# Reading the Interface of a Two-Helix Minibinder on a Winged Helix-Turn-Helix Regulator

The target is a winged helix-turn-helix transcriptional regulator from Bacteroidota, a member of a broad family of DNA-binding proteins. The sequence used here may be one domain of it.

Target sequence: MSEKRSECPISQCLEIWGDKWSLLIIRDLSLNKMCTYGDFLKSEEKIATNILASRLKKLSENGIIEKLPNPQNKLKSFYRLTEKGTDLQPILTKMLLWADKYLEHNKKELVKKIRSMGN

The binder is a 70-residue minibinder, and this is where it begins.

Starting design: NNIKPTPEQKKKLREMIDKLAKIYEATIDLIVEYDELFPGIEDPEVDSAFKKALKALEKLNDILLELEKN

The two are predicted to dock like this:
């Protein structure tokens, strides 16, 4: 285990998942039950392959996501949120609602969907 | 004109598919190693090369899976 930068729990969270790419990976897994490595590469934000591979490794090592075998195609293993990772979904929901209130965007149907789900 | 592999050829195809999966995982491991050397650096040429390598392995795998199913 690496040493903590600080004992602050929010700071500790940021060390694990507090970067743009980690949060976007968690977003994609919240919107889709499972994603392959290739699915993540297709995201509108166009994550670079090395950053994606690095973040998936870090999130897996910290128990946020897990890799599942795909019996139909061993190259296209699935990633999904663990129970620990699923507990982050309310944080993303709050980010989305904040953005809907204060930012211009074209994702109003997504916001409606999330509001109706109560998550 | 579809190839129809014999049972023995299908066994060899399964072995090749299993080997290909290991190569794919090793390529992902190499991408992780690259990022560890140059953390968070985005180089379009390197990124394109890694994407092409992964896509080529995926395409080859799709072809072998179809051959095995015939």
């Amino acid at each position: 285990m690496s040493e903590k930068r600080s004992e602050c729990p929010i700071s500790q969270c940021l060390e694990i998942w507090g970067d743009k790419w980690s949060l976007l990976i968690i977003r994609d897994l919240s919107l889709n039950k499972m994603c392959t490595y290739g699915d993540f590469l297709k995201s509108e934000e166009k994550i670079a392959t090395n950053i994606l591979a690095s973040r998936l490794k870090k999130l897996s090592e910290n128990g946020i996501i897990e890799k599942l075998p795909n019996p139909q195609n061993k190259l296209k293993s699935f990633y999904r949120l663990t129970e620990k990772g699923t507990d982050l979904q309310p944080i993303l929901t709050k980010m989305l609602l904040w953005a809907d209130k204060y930012l211009e965007h074209n994702k109003k149907e997504l916001v409606k969907k999330i509001r109706s789900m109560g998550n | 004109n579809n190839i129809k592999p014999t049972p023995e050829q299908k066994k060899k195809l399964r072995e090749m598919i299993d080997k290909l999966a290991k190569i794919y995982e090793a390529t992902i491991d190499l991408i992780v190693e690259y990022d560890e050397l140059f953390p968070g650096i985005e180089d379009p040429e390197v990124d394109s090369a890694f994407k092409k390598a992964l896509k080529a392995l995926e395409k080859l795998n799709d072809i072998l899976l179809e051959l095995e199913k015939n």

No binding was ever measured; the structures and the effects of every mutation are computed by a structure prediction model.

In the starting model, two binder helices joined by a loop lie against the target. Helix 1 runs from the target's K74–L75 loop, which D18, L20, A21 and Y24 touch, past Y37, which I28 touches, to the helical stretch T49 to K57, where I31, V32, Y34 and D35 sit. The binder's loop places I41 and E42 near target N50, A48 and I51. Helix 2 then returns: D47, F50 and K51 meet target T49, L54 meets Y37, and N61 and L65 reach N73.

Each variant below is built on the baseline, meaning the best design so far. The baseline changes only when a variant is predicted to do better.

## Where helix 2 begins, and the inner face of helix 1

Q: Binder D47, near the start of helix 2, packs against target A48 and hydrogen-bonds to T49, both to its side chain and to its backbone. Real talk: is D to M at position 47 bad news for binding?

A: Yes, predicted binding suffers badly, and the baseline stays as it is. The model no longer places M47 against the target with any confidence. Methionine is uncharged and cannot replace aspartate's hydrogen bonds, which is a likely reason.

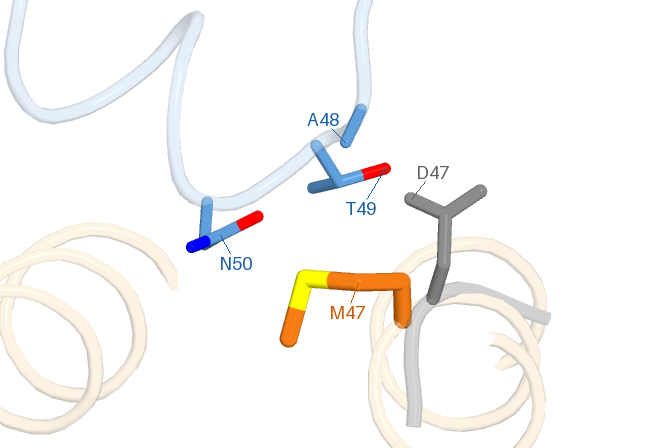
Close-up of D to M at position 47, with the old side chain in gray, the new one in orange and target residues A48, T49 and N50 in blue. Dashes in these pictures mark polar contacts in a single prediction; the description keeps to bonds found in a majority of the models.

Q: Binder L20, on helix 1, packs on target L75. Would the variant with L to R at position 20 be preferred over the baseline for engaging the target?

A: No, the baseline is predicted to bind better, and it is kept. R20 has only a faint contact with L75. Elsewhere, Y24 loses L75, V32 loses target A53 and D35 loses its hydrogen bond to S54, while I31 gains Y37. Arginine probably suits this spot poorly because it brings positive charge to a loop that already holds K74 and K76.

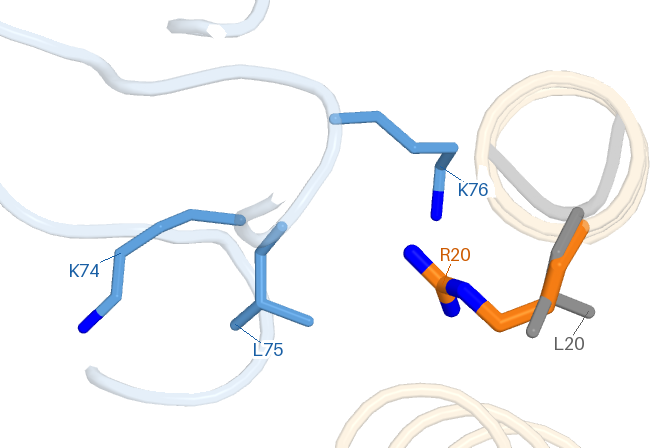
Close-up of L to R at position 20, with the old binder laid onto the new pose and target residues K74, L75 and K76 drawn.

Q: Binder I31, further along helix 1, packs on target T49, N50 and A53. Does the variant with I to A at position 31 lose affinity for the target?

A: No, it is predicted to gain affinity, and it becomes the new baseline. This is not because it touches more: A31 only grazes the same three residues, and E42 loses its contact with A48. The contacts don't explain the gain, though the bulkier isoleucine may have been cramped here.

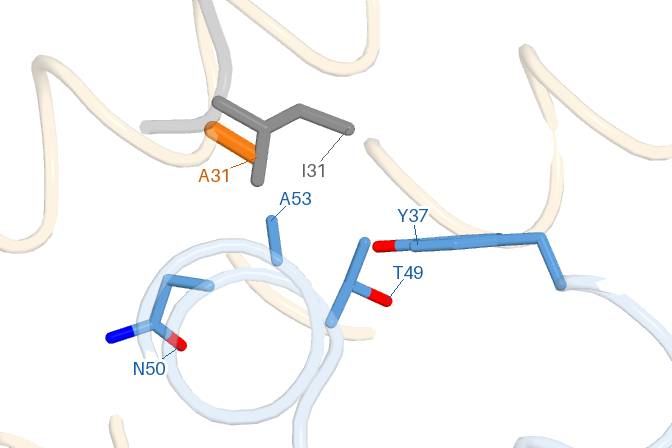
Close-up of I to A at position 31, with target residues Y37, T49, N50 and A53 drawn.

Q: Binder D47 still packs on target A48 and hydrogen-bonds to T49. What happens to binding when D becomes F at position 47?

A: It likely goes down, and by a lot, so the baseline holds. F47 has no dependable placement on the target. Like methionine, phenylalanine lacks the charge and hydrogen-bonding ability of aspartate, so the polar side chain itself seems to matter here.

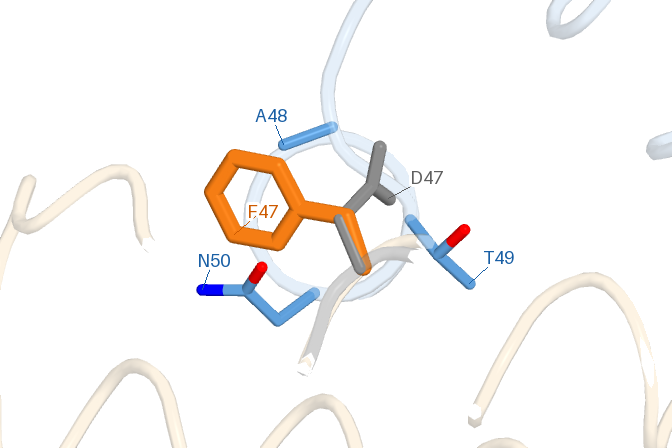
Close-up of D to F at position 47, with target residues A48, T49 and N50 drawn.

## Along helix 2

Q: In the current baseline, binder D62 forms a salt bridge with target K76. Is D to E at position 62 bad news for binding?

A: No, the prediction is neutral, and the baseline is retained. E62 makes no lasting contact with the target, so the salt bridge is lost at no visible cost. It may contribute little, perhaps because the negative charge remains near the lysines either way.

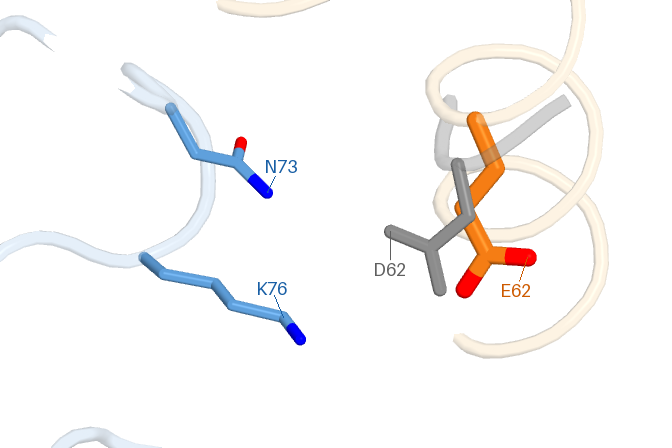
Close-up of D to E at position 62, with target residues N73 and K76 drawn.

Q: Binder F50 packs on target T49. Would the variant with F to E at position 50 be preferred over the baseline?

A: No, the baseline is predicted to bind far better, and it stays. The model cannot settle E50 at the interface. A charged side chain is probably a poor stand-in for a large, nonpolar aromatic one.

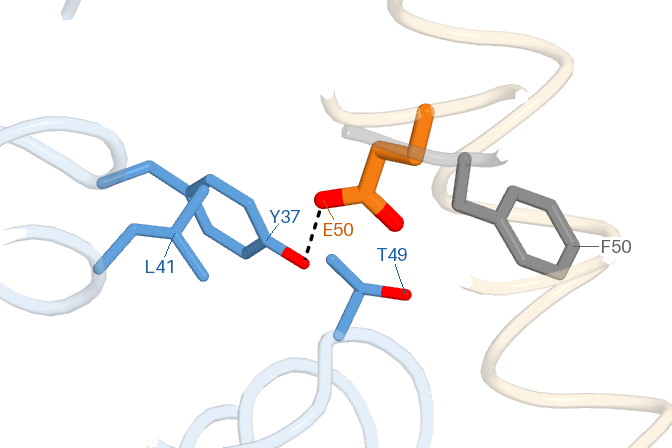
Close-up of F to E at position 50, with target residues Y37, L41 and T49 drawn.

## Acids and neighbors on helix 1

Q: Two mutations arrive together: E to D at position 25 and D to M at position 35. Binder E25 forms a salt bridge with target K67. Binder D35 hydrogen-bonds to N50 and S54, packs on both, and forms a salt bridge with R55. Does this variant lose affinity for the target?

A: Yes, a large loss is predicted, and the baseline is unchanged. Neither new residue is confidently placed. Replacing D35 with methionine removes a negative charge that faced R55, which may contribute, but the pair cannot be separated here.

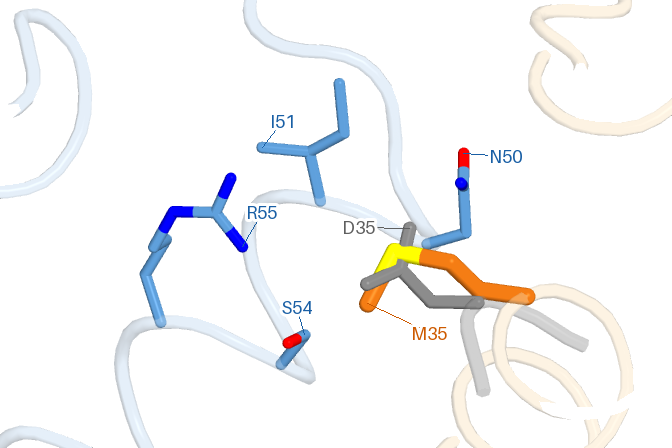
Close-up of D to M at position 35, with the variant laid onto the earlier design's pose and target residues N50, I51, S54 and R55 drawn.

Q: Binder A31 lightly touches target T49, N50 and A53. What happens to binding with A to H at position 31?

A: It likely goes down sharply, and the alanine baseline carries on. H31 has no reliable position against the target. Histidine is larger and more polar than alanine, and this spot may have room for neither change.

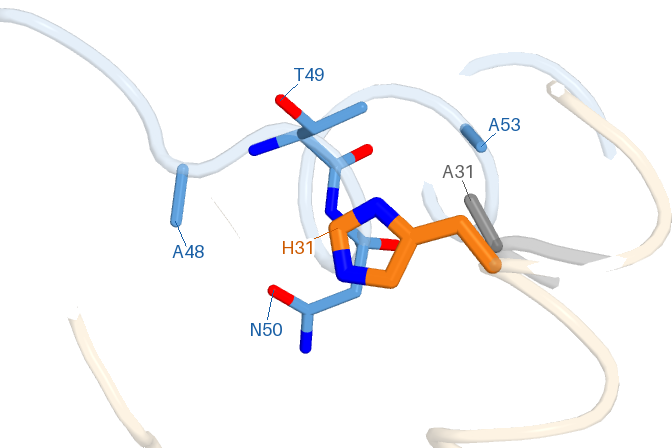
Close-up of A to H at position 31, with the variant laid onto the earlier design's pose and target residues A48, T49, N50 and A53 drawn.

## The N73–L75 loop and the T49–N50 corner

Q: Binder N61, on helix 2, hydrogen-bonds to target N73 and packs on L75. Is N to D at position 61 bad news for binding?

A: No, good news: predicted binding rises, and this variant becomes the baseline. D61 keeps both contacts, so the contact list alone doesn't account for the gain. The added negative charge may be favorable in a region containing target K74 and K76.

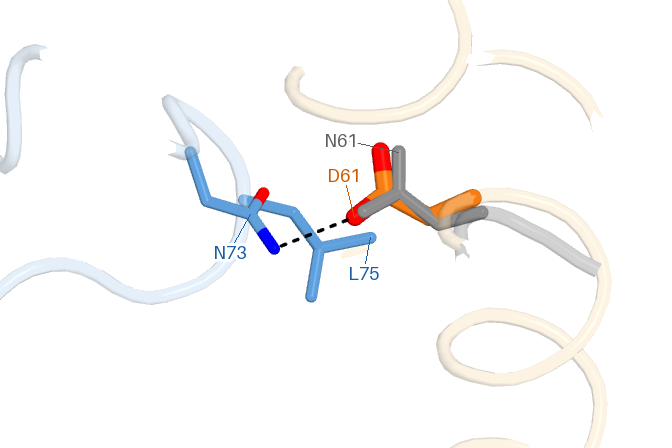
Close-up of N to D at position 61, with target residues N73 and L75 drawn.

Q: Now A to P at position 31 is paired with K to N at position 69. Binder A31 grazes target T49, N50 and A53; K69, near the end of helix 2, has no steady target contact. Would this variant be preferred over the baseline?

A: No, the baseline is predicted to bind far better, and it remains. Yet P31 packs on T49 and N50, K51 gains a hydrogen bond to the backbone of target I47, and N69 still touches nothing steadily. The contacts don't explain the drop. Proline fits poorly within a helix, a possible cause, though K69N came with it.

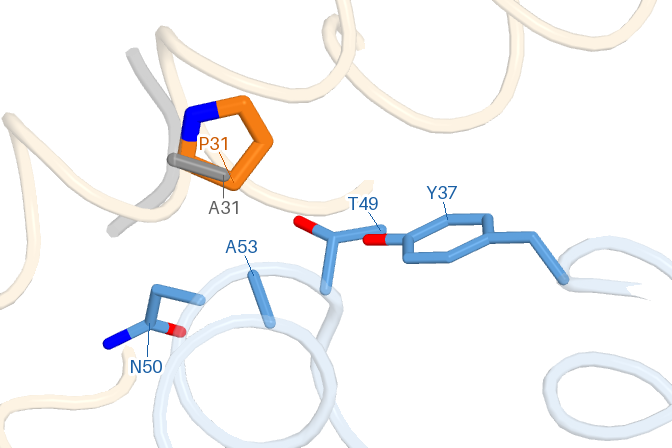
Close-up of A to P at position 31, with target residues Y37, T49, N50 and A53 drawn.

Q: Binder A21, on helix 1, packs on target K74 and L75. Does the variant with A to G at position 21 lose affinity for the target?

A: Yes, some affinity is predicted to be lost, so the baseline is kept. G21 makes only slight contact with the same two residues. Glycine has no side chain beyond a hydrogen, so the likely loss is alanine's small nonpolar surface.

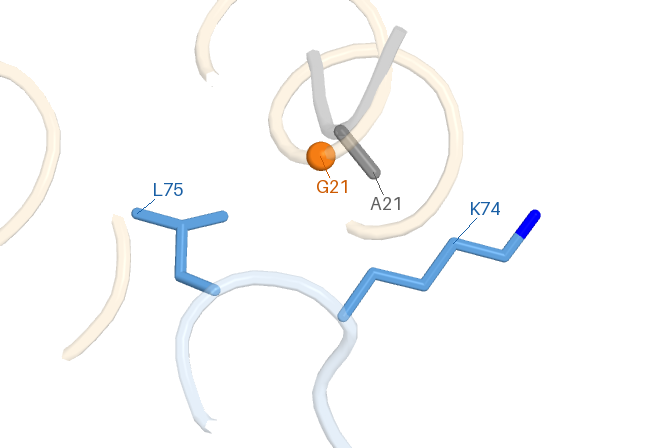
Close-up of A to G at position 21, with target residues K74 and L75 drawn.

Q: Binder A31 still makes its light contact with target T49, N50 and A53. What happens to binding with A to R at position 31?

A: It likely goes down, again by a large margin, and the baseline is untouched. R31 finds no trustworthy pose. Arginine is long and charged, which probably makes it a bad match for a place where alanine does well.

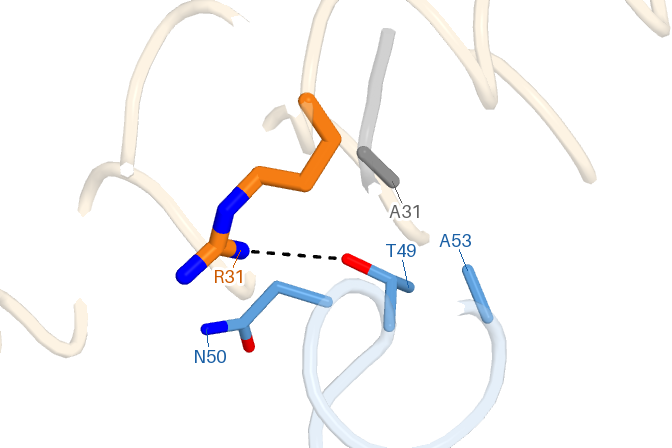
Close-up of A to R at position 31, with target residues T49, N50 and A53 drawn.

## The binder's loop and the surface beside it

Q: Two mutations come together: I to S at position 41 and A to I at position 53. Binder I41, in the loop, hydrogen-bonds to target N50 through its backbone; binder A53, on helix 2, has no steady target contact. Is this pair bad news for binding?

A: No, good news: predicted binding improves, and the double variant is the new baseline. S41 keeps the backbone hydrogen bond and I53 still has no steady target contact. The contacts don't explain the gain, and neither mutation can be credited alone.

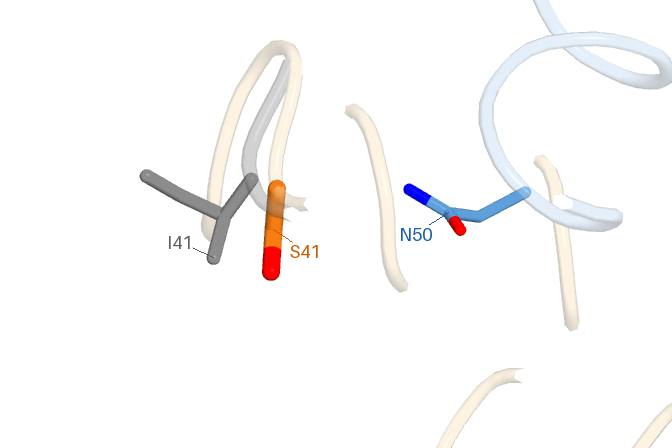
Close-up of I to S at position 41, with target residue N50 drawn.

Q: Binder D35 hydrogen-bonds to target N50 and S54, packs on both, and pairs with R55 in a salt bridge. Would the variant with D to E at position 35 be preferred over the baseline?

A: No; neither is predicted to bind better, and the baseline stands. E35 gives up the hydrogen bond to S54 but adds packing on I51, keeping its other contacts. Both residues are acids, so the retained negative charge near R55 may be what counts.

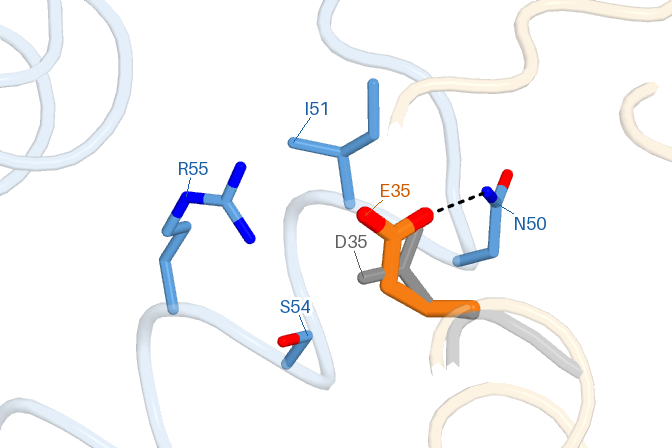
Close-up of D to E at position 35, with target residues N50, I51, S54 and R55 drawn.

Q: Here V to A at position 32 joins E to M at position 42. Binder V32 packs on target A53 and K57, and E42, in the loop, packs on I51. Does this variant lose affinity for the target?

A: No, affinity is predicted to be about the same, and the baseline does not move. A32 keeps A53 but loses K57, and M42 stays on I51. Elsewhere, E36 gains a salt bridge with K57 and K51 packs on T49, while A31 loses T49 and D62 loses K76. These gains and losses may offset one another.

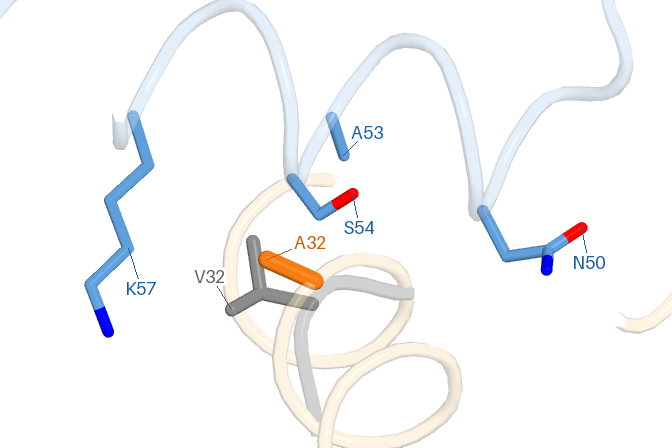
Close-up of V to A at position 32, with target residues N50, A53, S54 and K57 drawn.

## From the K74–L75 loop to Y37

Q: A to D at position 21 is combined with L to T at position 57. Binder A21 packs on target K74 and L75, while L57, on helix 2, only brushes L75. What happens to binding?

A: It likely goes down, and the baseline is kept. D21 holds K74 but loses L75, T57 touches L75 as lightly as before, and E58 loses K76. A charged residue is a weaker partner for nonpolar L75, which may matter, but the two mutations cannot be told apart.

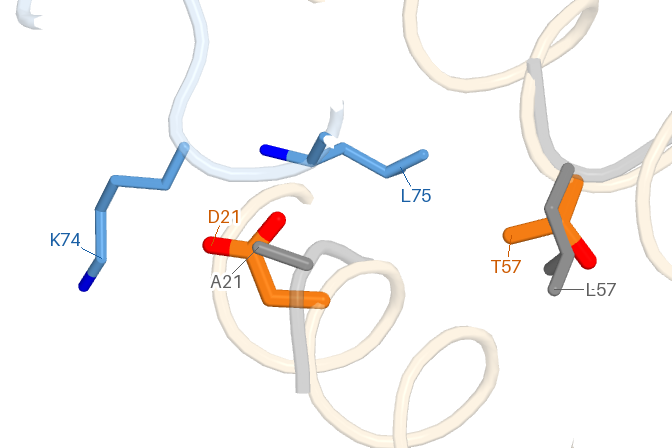
Close-up of A to D at position 21 and L to T at position 57, with target residues K74 and L75 drawn.

Q: Binder L54, on helix 2, packs on target Y37. Is L to S at position 54 bad news for binding?

A: No, it's neutral news in the prediction, and the baseline stays in place. S54 has only a marginal contact with Y37, but Y24 now packs on Y37 and L20 on L75. Those new nonpolar contacts may make up for the lost leucine.

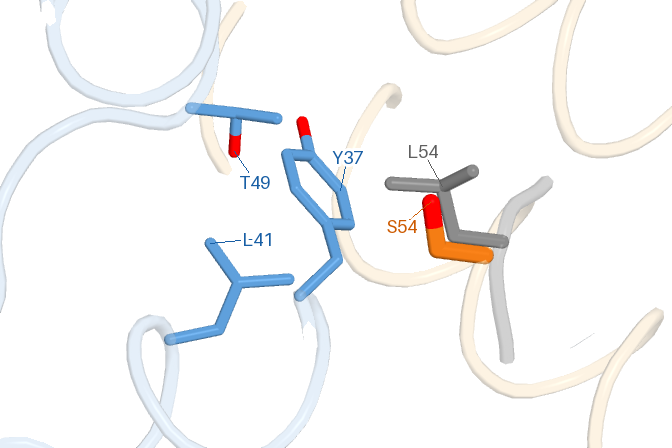
Close-up of L to S at position 54, with target residues Y37, L41 and T49 drawn.

## The design that stands at the end

The best design overall is the baseline set by the I41S and A53I pair. It differs from the start by I31A, N61D, I41S and A53I, is predicted to bind far better than the start, and has a confidently modelled interface.

Final design: NNIKPTPEQKKKLREMIDKLAKIYEATIDLAVEYDELFPGSEDPEVDSAFKKILKALEKLDDILLELEKN

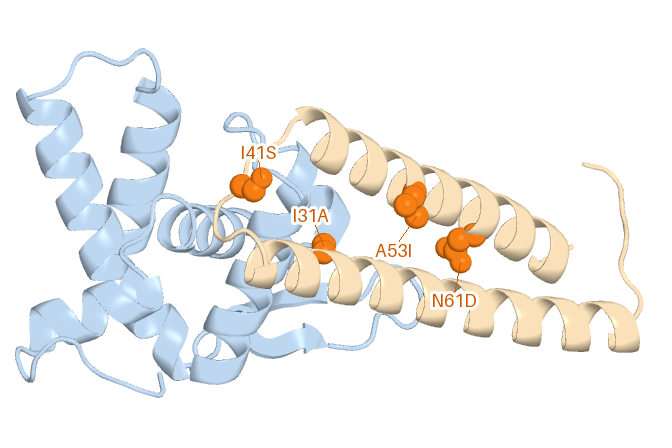
The whole final complex, with the target in pale blue, the binder in pale orange and the side chains that differ from the start shown as orange spheres.

## What this target wants from a binder

The predictions favor an aspartate at binder position 47, facing target A48 and T49; methionine and phenylalanine both fail badly there. Position 50, also against T49, favors a large aromatic, and glutamate is a poor replacement. Position 31 calls for something small: alanine outperforms isoleucine, and histidine and arginine are both severe losses. Proline fares just as poorly there, though it was tried only alongside K69N.

Near target N50, S54 and R55, position 35 accepts either acid. Methionine there coincides with a collapse, but E25D was changed at the same time, so the blame is shared.

Around the K74–K76 loop, the predictions favor nonpolar contact with L75 and negative charge near the lysines. Leucine is better than arginine at position 20, alanine better than glycine at 21, and aspartate better than asparagine at 61. Placement matters, though: aspartate at 21, tested with L57T, comes out worse.

Other positions look forgiving. D62E and L54S change little, as does the V32A and E42M pair. Serine at 41 with isoleucine at 53 is favored as a pair, for reasons the contacts leave open. Several contacts in the final model, including D18 with K74, I28 with Y37 and Y34 with N50, were never tested by mutation, so their importance remains unknown.